Q: The target is an HD domain-containing protein from Herbaspirillum huttiense: MTLPTAILIALFVHENDKDLGGAPYILHVLSVMLGVKTVDEMIVAVLHDAMEHGGVEVMIYLLISKGCGLHIIEALLAITRCEDESYGEYISRCGANRIARTVKLADLGHNLDIGRISNPTPEDRRRLAKYQKANRKLLAYEA

The starting design is a 69-residue minibinder: MSEEEKLKLYREVFSIIFDILKGLDRGESVEDKIEKLKKLWEEVEKKGDEDLAEFIDAFLEYVRRKRRR

Predicted starting complex, target first:
């Protein structure tokens, strides 16, 4: 599977999706993609929420039909939070997969950058603290 | 084309696509960005990247449909 194909899939999956600020969700995944280095990392970055939005089983079949490598599918599964999984357990699972770890660091970096606000509520501060903690945990896996 | 040249071309194309999508959402004019993408499409075709060229064509059609609604 090629990066252009992955971007087309993301465009369709996220066509009607909005982020918390009301912006098209495709802009978020493209921003994360532009923050990583390799083609494999870019494919995982642009698709990193596609299983959550489009369904895990449906997306696996689609990706296999497009010639997606198993290492990409494994990274996408690693970065897709499970229903009964704590956030900390999820971050540990991302850390154990090199591509998922790299993409999640870029995702958190983007969220931390756009999450700076002039008058943060207590909930805003808790959310940013959660992201900072996750970021530190993932950086520890790079040894 | 080398992997580094391919990545550079991808980043250039997808940065313009990002700007087009952002402009469409904000109700801003995207004509200059569409023209930049069309010029880059000619370069992509000359370099023989059929997958990227087909993507640019598909994306431009997607934009045309979005603008009619």
């Amino acid at each position: 599977m090629t990066l252009p194909t992955a971007i087309l899939i993301a465009l369709f999956v996220h066509e009607n999706d909005k982020d918390l600020g009301g912006a098209p969700y495709i802009l978020h995944v493209l921003s994360v993609m532009l923050g990583v280095k390799t083609v494999d990392e870019m494919i995982v970055a642009v698709l990193h929420d596609a299983m959550e939005h489009g369904g895990v089983e449906v997306m696996i079949y689609l990706l296999i039909s497009k010639g997606c490598g198993l290492h990409i599918i494994e990274a996408l599964l690693a970065i897709t939070r499970c229903e009964d999984e704590s956030y900390g357990e999820y971050i540990s699972r991302c850390g154990a997969n090199r591509i998922a770890r790299t993409v999640k660091l870029a995702d958190l970096g983007h969220n931390l950058d756009i999450g700076r606000i002039s008058n943060p509520t207590p909930e805003d501060r808790r959310r940013l603290a959660k992201y900072q903690k996750a970021n530190r945990k993932l950086l520890a896996y790079e040894a | 084309m080398s992997e580094e040249e391919k990545l550079k071309l991808y980043r250039e194309v997808f940065s313009i696509i990002f700007d087009i999508l952002k402009g469409l959402d904000r109700g801003e004019s995207v004509e200059d960005k569409i023209e930049k993408l069309k010029k880059l499409w000619e370069e992509v075709e000359k370099k023989g990247d059929e997958d990227l060229a087909e993507f640019i064509d598909a994306f431009l059609e997607y934009v045309r449909r979005k603008r009619r609604r």

Where do they meet?

A: On a mostly helical, hydrophobic target surface including Leu3, Pro4, Ile7, Leu8, Leu11, Leu27, Leu30, Met33, Val39 and Met42. The binder covers it with its first and third helices. All structures and outcomes here are computed, not measured. Each candidate makes substitutions in the template, the best binder so far.

Q: Do Tyr10 to Lys and Lys22 to Arg tend to improve or spoil binding?

A: They are predicted to spoil it badly. Tyr10 rests on the target's Leu3 and Pro4, and Lys22 on its Leu27. The candidate has no reliable placement. A positive charge beside that first nonpolar pair may be unwelcome.

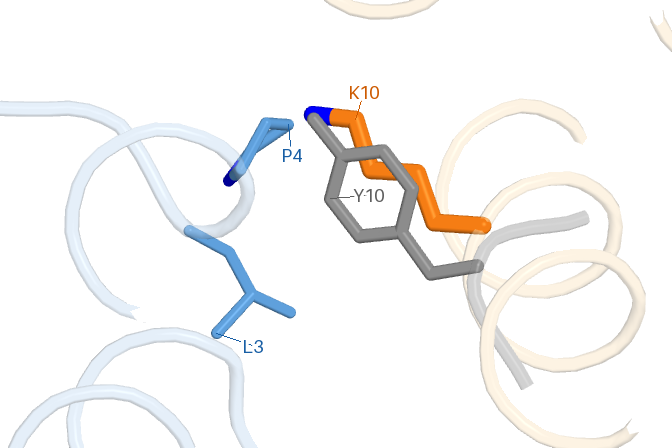
Tyr10 to Lys by the target's Leu3 and Pro4, with the old side chain gray, the new orange and target residues blue. Dashes in these pictures mark polar contacts in a single prediction; the text goes by what most predictions agree on, which may be fewer bonds.

Q: Do Glu3 to His, Arg11 to Gly and Asp51 to Glu bring stronger binding?

A: No, predicted binding weakens greatly, and the pose becomes uncertain. Glu3 grazes the target's Val39, Asp51 meets its Thr2, and Arg11 hydrogen-bonds to the backbone of its Leu34 and Val36. Glycine offers no side chain for those bonds and destabilizes helices, making it a suspect.

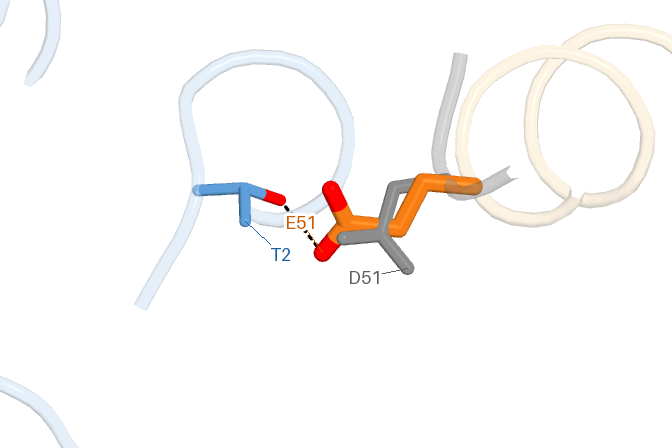
Asp51 to Glu beside the target's Thr2.

Q: Do Asp25 to Gln and Lys66 to Ile raise, lower or preserve binding?

A: They lower it sharply in the prediction, leaving no dependable pose. Asp25 touches the target's Pro24 and forms a salt bridge with its Lys18, which neutral glutamine cannot do. Lys66 only brushes the target's Glu15. Either lost charge could matter.

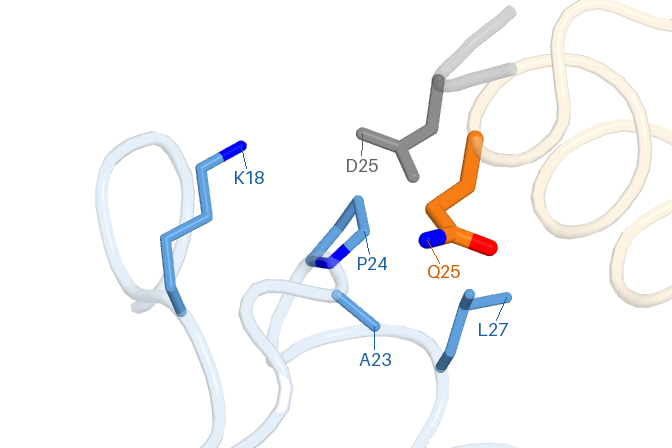
Asp25 to Gln near the target's Lys18, Pro24 and Leu27.

Q: Would Phe18 to Leu and Phe55 to Tyr improve or spoil it?

A: They are expected to spoil it. Leu18 keeps the target's Leu27 and Leu30 and adds Ser31 and Leu34; Tyr55 keeps its Pro4, Ile7 and Leu8 and adds Leu11. But the binder's Leu21 trades the target's Leu11 and Ile26 for Leu27, and Phe14 loses the target's Leu3. The new hydroxyl may suit its greasy surroundings poorly.

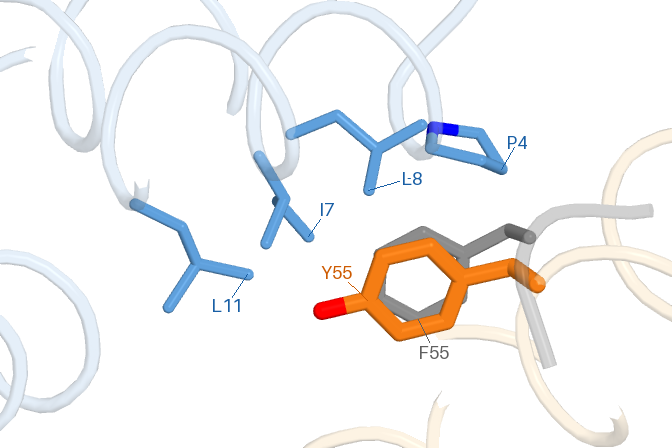
Phe55 to Tyr among the target's Pro4, Ile7, Leu8 and Leu11.

Q: Do Leu7 to Tyr, Tyr62 to Lys and Lys66 to Arg outdo the template?

A: No, modelled binding is far weaker, with no settled pose. Leu7 fits against the target's Val39 and Met42, where tyrosine may be too bulky. The other two positions only skim the target near Glu15, though neither can be cleared.

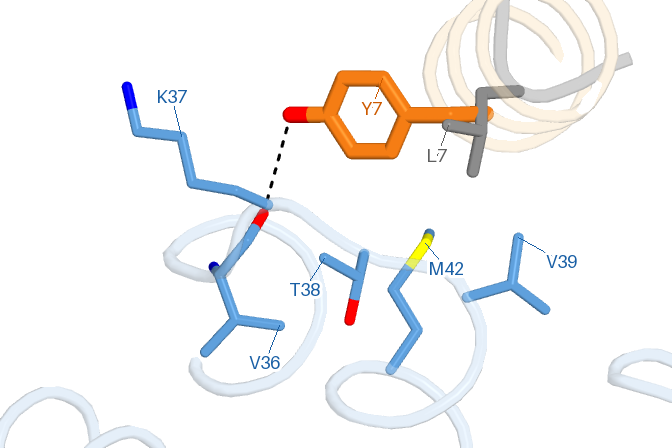
Leu7 to Tyr by the target's Val39 and Met42.

Q: Indicate what Lys22 to Leu and Asp25 to Pro do to binding.

A: They lower predicted binding steeply, and the binder cannot be placed reliably. The original residues lie against the target's Leu27, Pro24 and Lys18. Proline removes the salt bridge and may distort the end of the first helix.

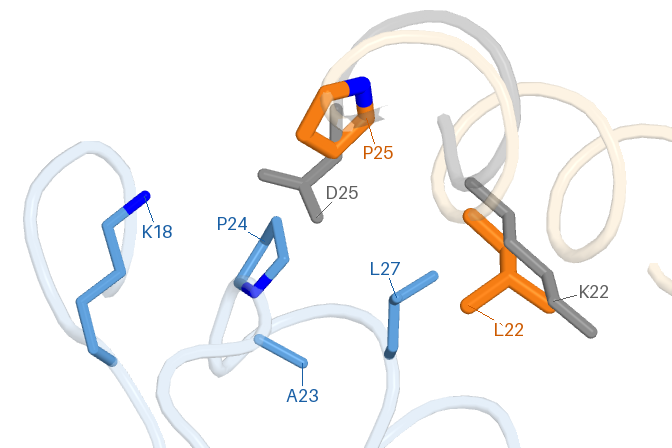
Asp25 to Pro and Lys22 to Leu near the target's Lys18, Pro24 and Leu27.

Q: Do Ala58 to Ile and Tyr62 to Arg tend to help or harm?

A: They are predicted to help greatly, and this becomes the template. Ile58 meets the target's Leu8 as alanine does, but offers more nonpolar surface. Arg62 turns a glancing contact into a salt bridge with the target's Glu15. Either could drive the gain. Phe55 replaces Leu21 and Phe59 against the target's Leu11, and Asp25's salt bridge disappears, so it seems dispensable.

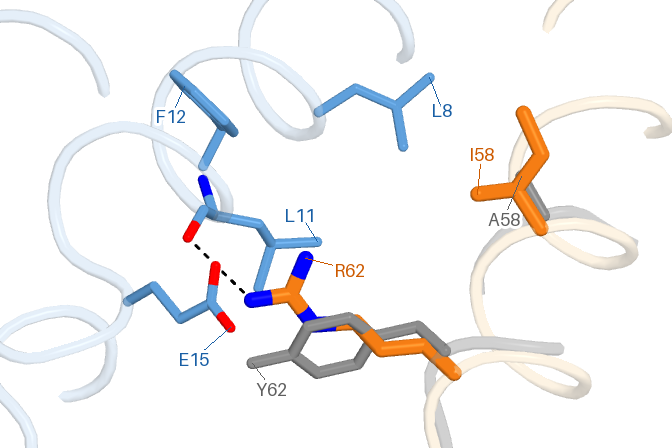
Tyr62 to Arg and Ala58 to Ile by the target's Leu8, Leu11 and Glu15.

Q: Do Tyr10 to Phe and Arg11 to Phe yield stronger binding?

A: No, computed binding is much weaker and the pose unreliable. Tyr10 covers the target's Leu3, Pro4 and Val39, while Arg11 bonds to its backbone and leans on its Met42. Phenylalanine cannot make those hydrogen bonds. Both replacements of Arg11 accompany a collapse, suggesting an anchor.

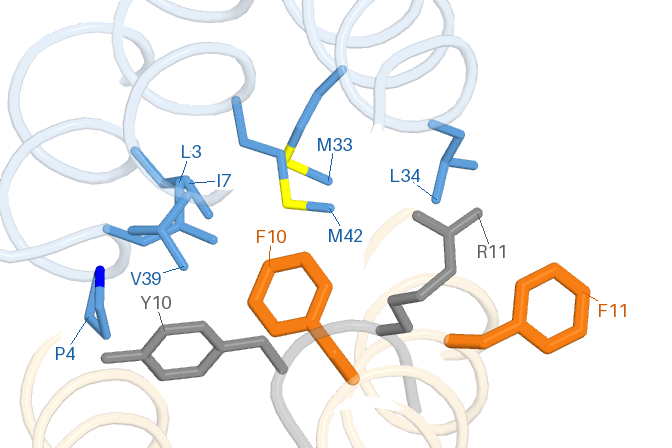
Tyr10 to Phe and Arg11 to Phe near the target's Leu3, Pro4, Leu34 and Met42.

Q: Is binding raised, lowered or preserved by Phe14 to Leu, Leu21 to Phe and Asp51 to Ser?

A: Heavily lowered, in the prediction, with no trustworthy pose. Phe14 spans the target's Leu3, Pro4, Ile7 and Met33, a space leucine may underfill. Crowding by Phe21 at the target's Ile26, or a changed contact at its Thr2, could contribute.

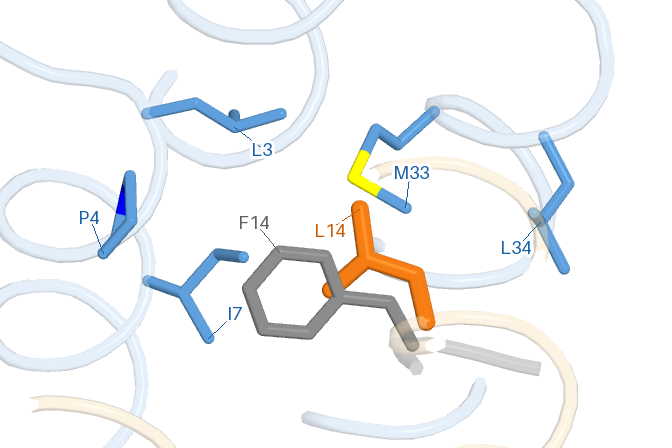
Phe14 to Leu among the target's Leu3, Pro4, Ile7 and Met33.

Q: Do Phe18 to Lys and Lys22 to Arg improve or spoil things?

A: They improve predicted binding, and both enter the template. Phe18 lies on the target's Leu27 and Leu30; Lys18 instead runs along its Leu30 and Leu34 and hydrogen-bonds to its Ser31. A nonpolar stem with a polar tip plausibly suits that mixed surface. Arg22 keeps the target's Leu27, while Arg62's salt bridge drops out.

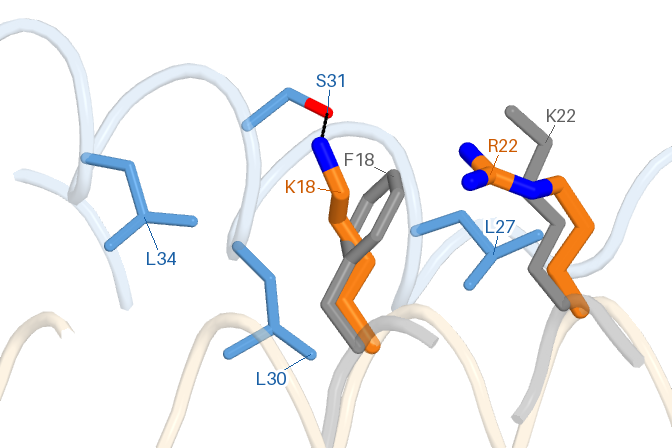
Phe18 to Lys and Lys22 to Arg by the target's Leu27, Leu30, Ser31 and Leu34.

Q: Do Val13 to Thr and Ser29 to Asn strengthen binding?

A: No; predicted binding about matches the template, which stays. Neither position touches the target consistently, before or after. Arg62's bridge returns and a few packing contacts fade, with no net effect.

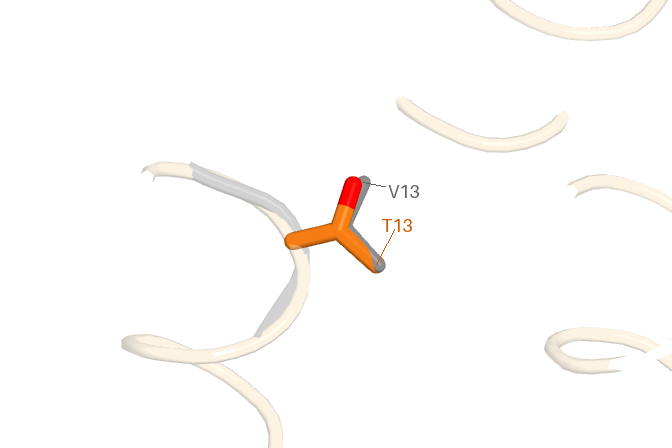
Val13 to Thr, with no target residue close enough to draw.

Q: Indicate whether Lys8 to Glu and Asp51 to Glu raise, lower or preserve it.

A: They roughly preserve it in the model, so the template stands. Binder position 8 makes no lasting contact. The longer Glu51 adds hydrogen bonds to the target's Thr2 and Thr5, but Ile58 slips off its Leu8. Extra bonds need not mean a gain.

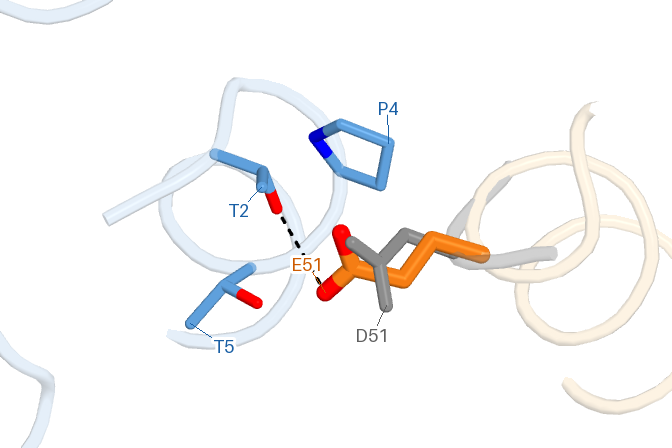
Asp51 to Glu near the target's Thr2, Pro4 and Thr5.

Q: Do Ile17 to Val, Asp25 to Ser and Asp51 to Glu tend to improve or spoil binding?

A: They are predicted to improve it, and all are carried forward. Val17 grazes the target's Leu30, which Ile17 does not; Ser25 keeps its Pro24; Glu51 adds a hydrogen bond to its Thr2. Since Glu51 brings no gain in the previous candidate, the smaller side chains may be helping the first helix settle.

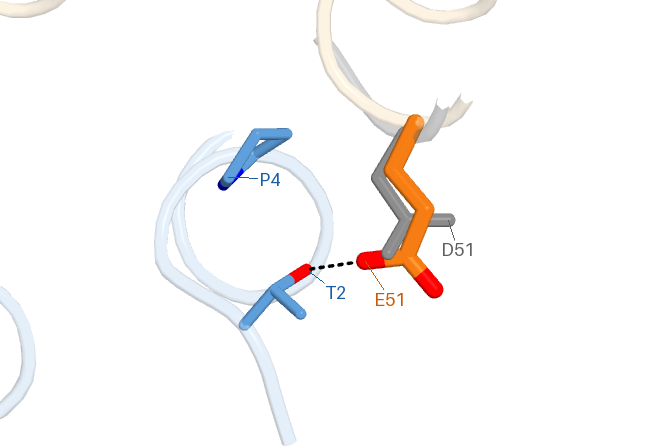
Asp51 to Glu beside the target's Thr2 and Pro4.

Q: Do Lys8 to Glu and Val13 to Thr beat this template?

A: No; computed binding is about equal, and neither is kept. Old and new side chains alike lack a steady hold on the target, which probably explains the indifference.

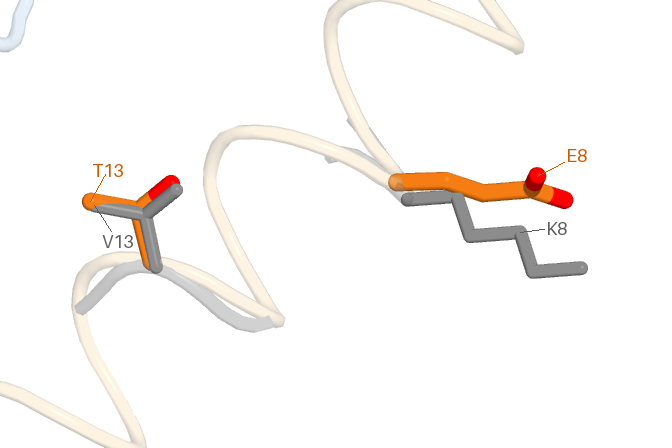
Lys8 to Glu and Val13 to Thr, with no target residue near enough to show.

Q: Do Leu52 to Ala, Ile58 to Pro and Phe59 to Leu raise, lower or preserve binding?

A: They lower it drastically in the prediction, and no firm pose emerges. Leu52 sits on the target's Pro4, Ile58 on its Leu8, and Phe59 brushes its Leu11. All three shrink, and proline probably disrupts the third helix.

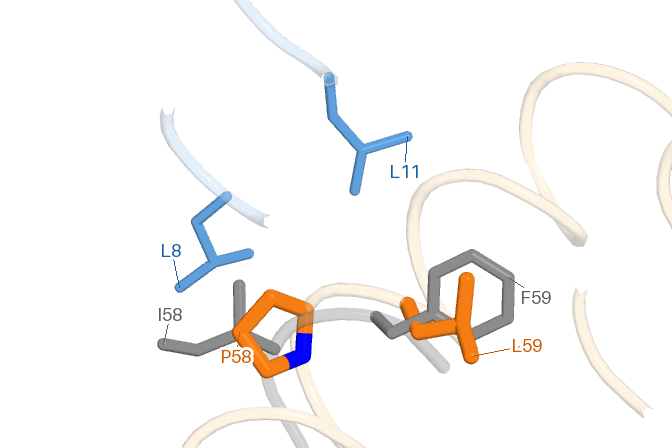
Ile58 to Pro and Phe59 to Leu by the target's Leu8 and Leu11.

Q: Would Lys39 to Arg and Arg68 to Ala help or harm?

A: Seemingly neither, by prediction, and the template is unchanged. These positions, in the second helix and the tail, have no persistent target contact either way.

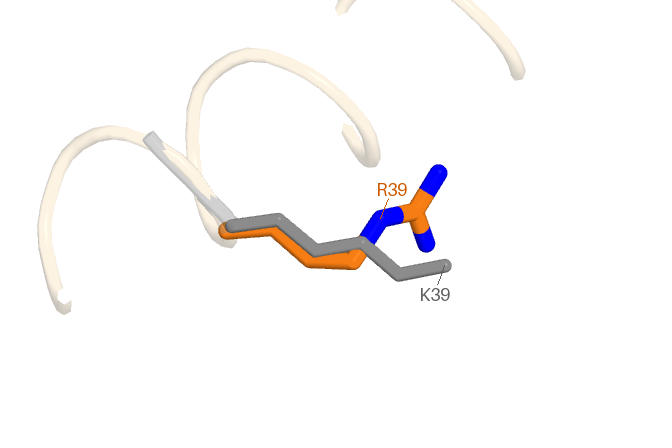
Lys39 to Arg, with no target residue within drawing range.

Q: Do Phe14 to Tyr, Glu51 to Val and Leu52 to Phe give stronger binding?

A: No, predicted binding weakens greatly. Tyr14 keeps the target's Leu3, Ile7 and Met33 but loses its Pro4, which Val51 and Phe52 both touch. Val51 also gives up the hydrogen bond to the target's Thr2. A hydroxyl in the nonpolar core, or crowding by Phe52, may be responsible.

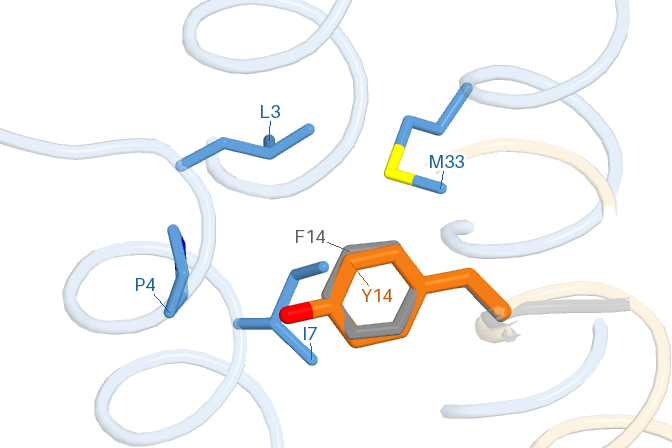
Phe14 to Tyr among the target's Leu3, Pro4, Ile7 and Met33.

Q: Indicate the effect of Tyr10 to Glu and Lys18 to Tyr.

A: They approximately preserve predicted binding and are not adopted. Glu10 only skims the target's Leu3 and Pro4, where tyrosine packs. Tyr18 loses the bond to the target's Ser31 but covers its Leu27, Leu30 and Leu34. The effects may cancel, or both positions may be tolerant.

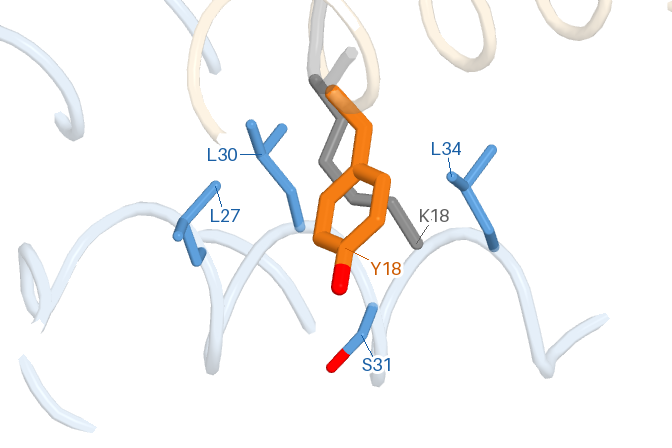
Lys18 to Tyr by the target's Leu27, Leu30, Ser31 and Leu34.

Q: Do Glu51 to Asp and Arg67 to Met improve or spoil binding?

A: They appear to do neither in the model, so the template holds. Asp51 touches the target's Thr2 and Pro4 without glutamate's hydrogen bond, again suggesting that bond matters little. Binder position 67 has no regular target contact.

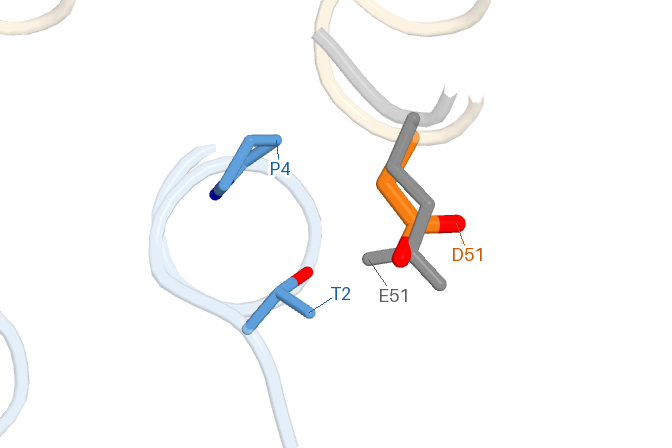
Glu51 to Asp beside the target's Thr2 and Pro4.

Q: Which design is best overall?

A: The template completed by Val17, Ser25 and Glu51, which also carries Lys18, Arg22, Ile58 and Arg62. It is predicted to bind far better than the start, with a confidently modelled interface: MSEEEKLKLYREVFSIVKDILRGLSRGESVEDKIEKLKKLWEEVEKKGDEELAEFIDIFLERVRRKRRR

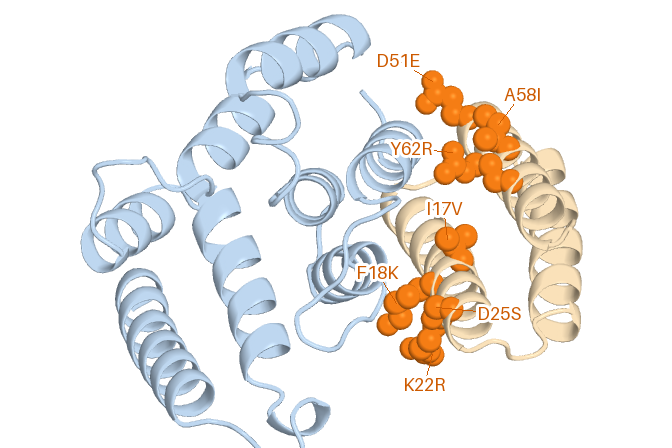
The final complex, with the target pale blue, the binder pale orange and side chains that differ from the start as orange spheres.

Q: What does this target want from a binder?

A: The predictions favor a hydrophobic core with polar edges, though grouped substitutions leave individual roles inferred. Phe14 and Phe55 cover the target's patch around Pro4 and Ile7. Aliphatic Leu7, Leu21, Leu52 and Ile58 meet its Met42, Ile26, Pro4 and Leu8, respectively. Arg11 supplies hydrogen bonds to the target backbone at Leu34 and Val36.

At the edges, they favor lysine at binder position 18 for the target's Ser31, arginine at 22 over its Leu27, small residues at 17 and 25, and either acid at 51. Arg62 arrives with the largest gain, but its salt bridge comes and goes. Tyr10 adds packing, yet glutamate is tolerated there alongside Tyr18.

The predictions argue against proline in the contacting helices, replacing Arg11, shrinking Phe14, enlarging Leu7, and adding hydroxyls to the core phenylalanines. Substitutions confined to positions away from the target change little.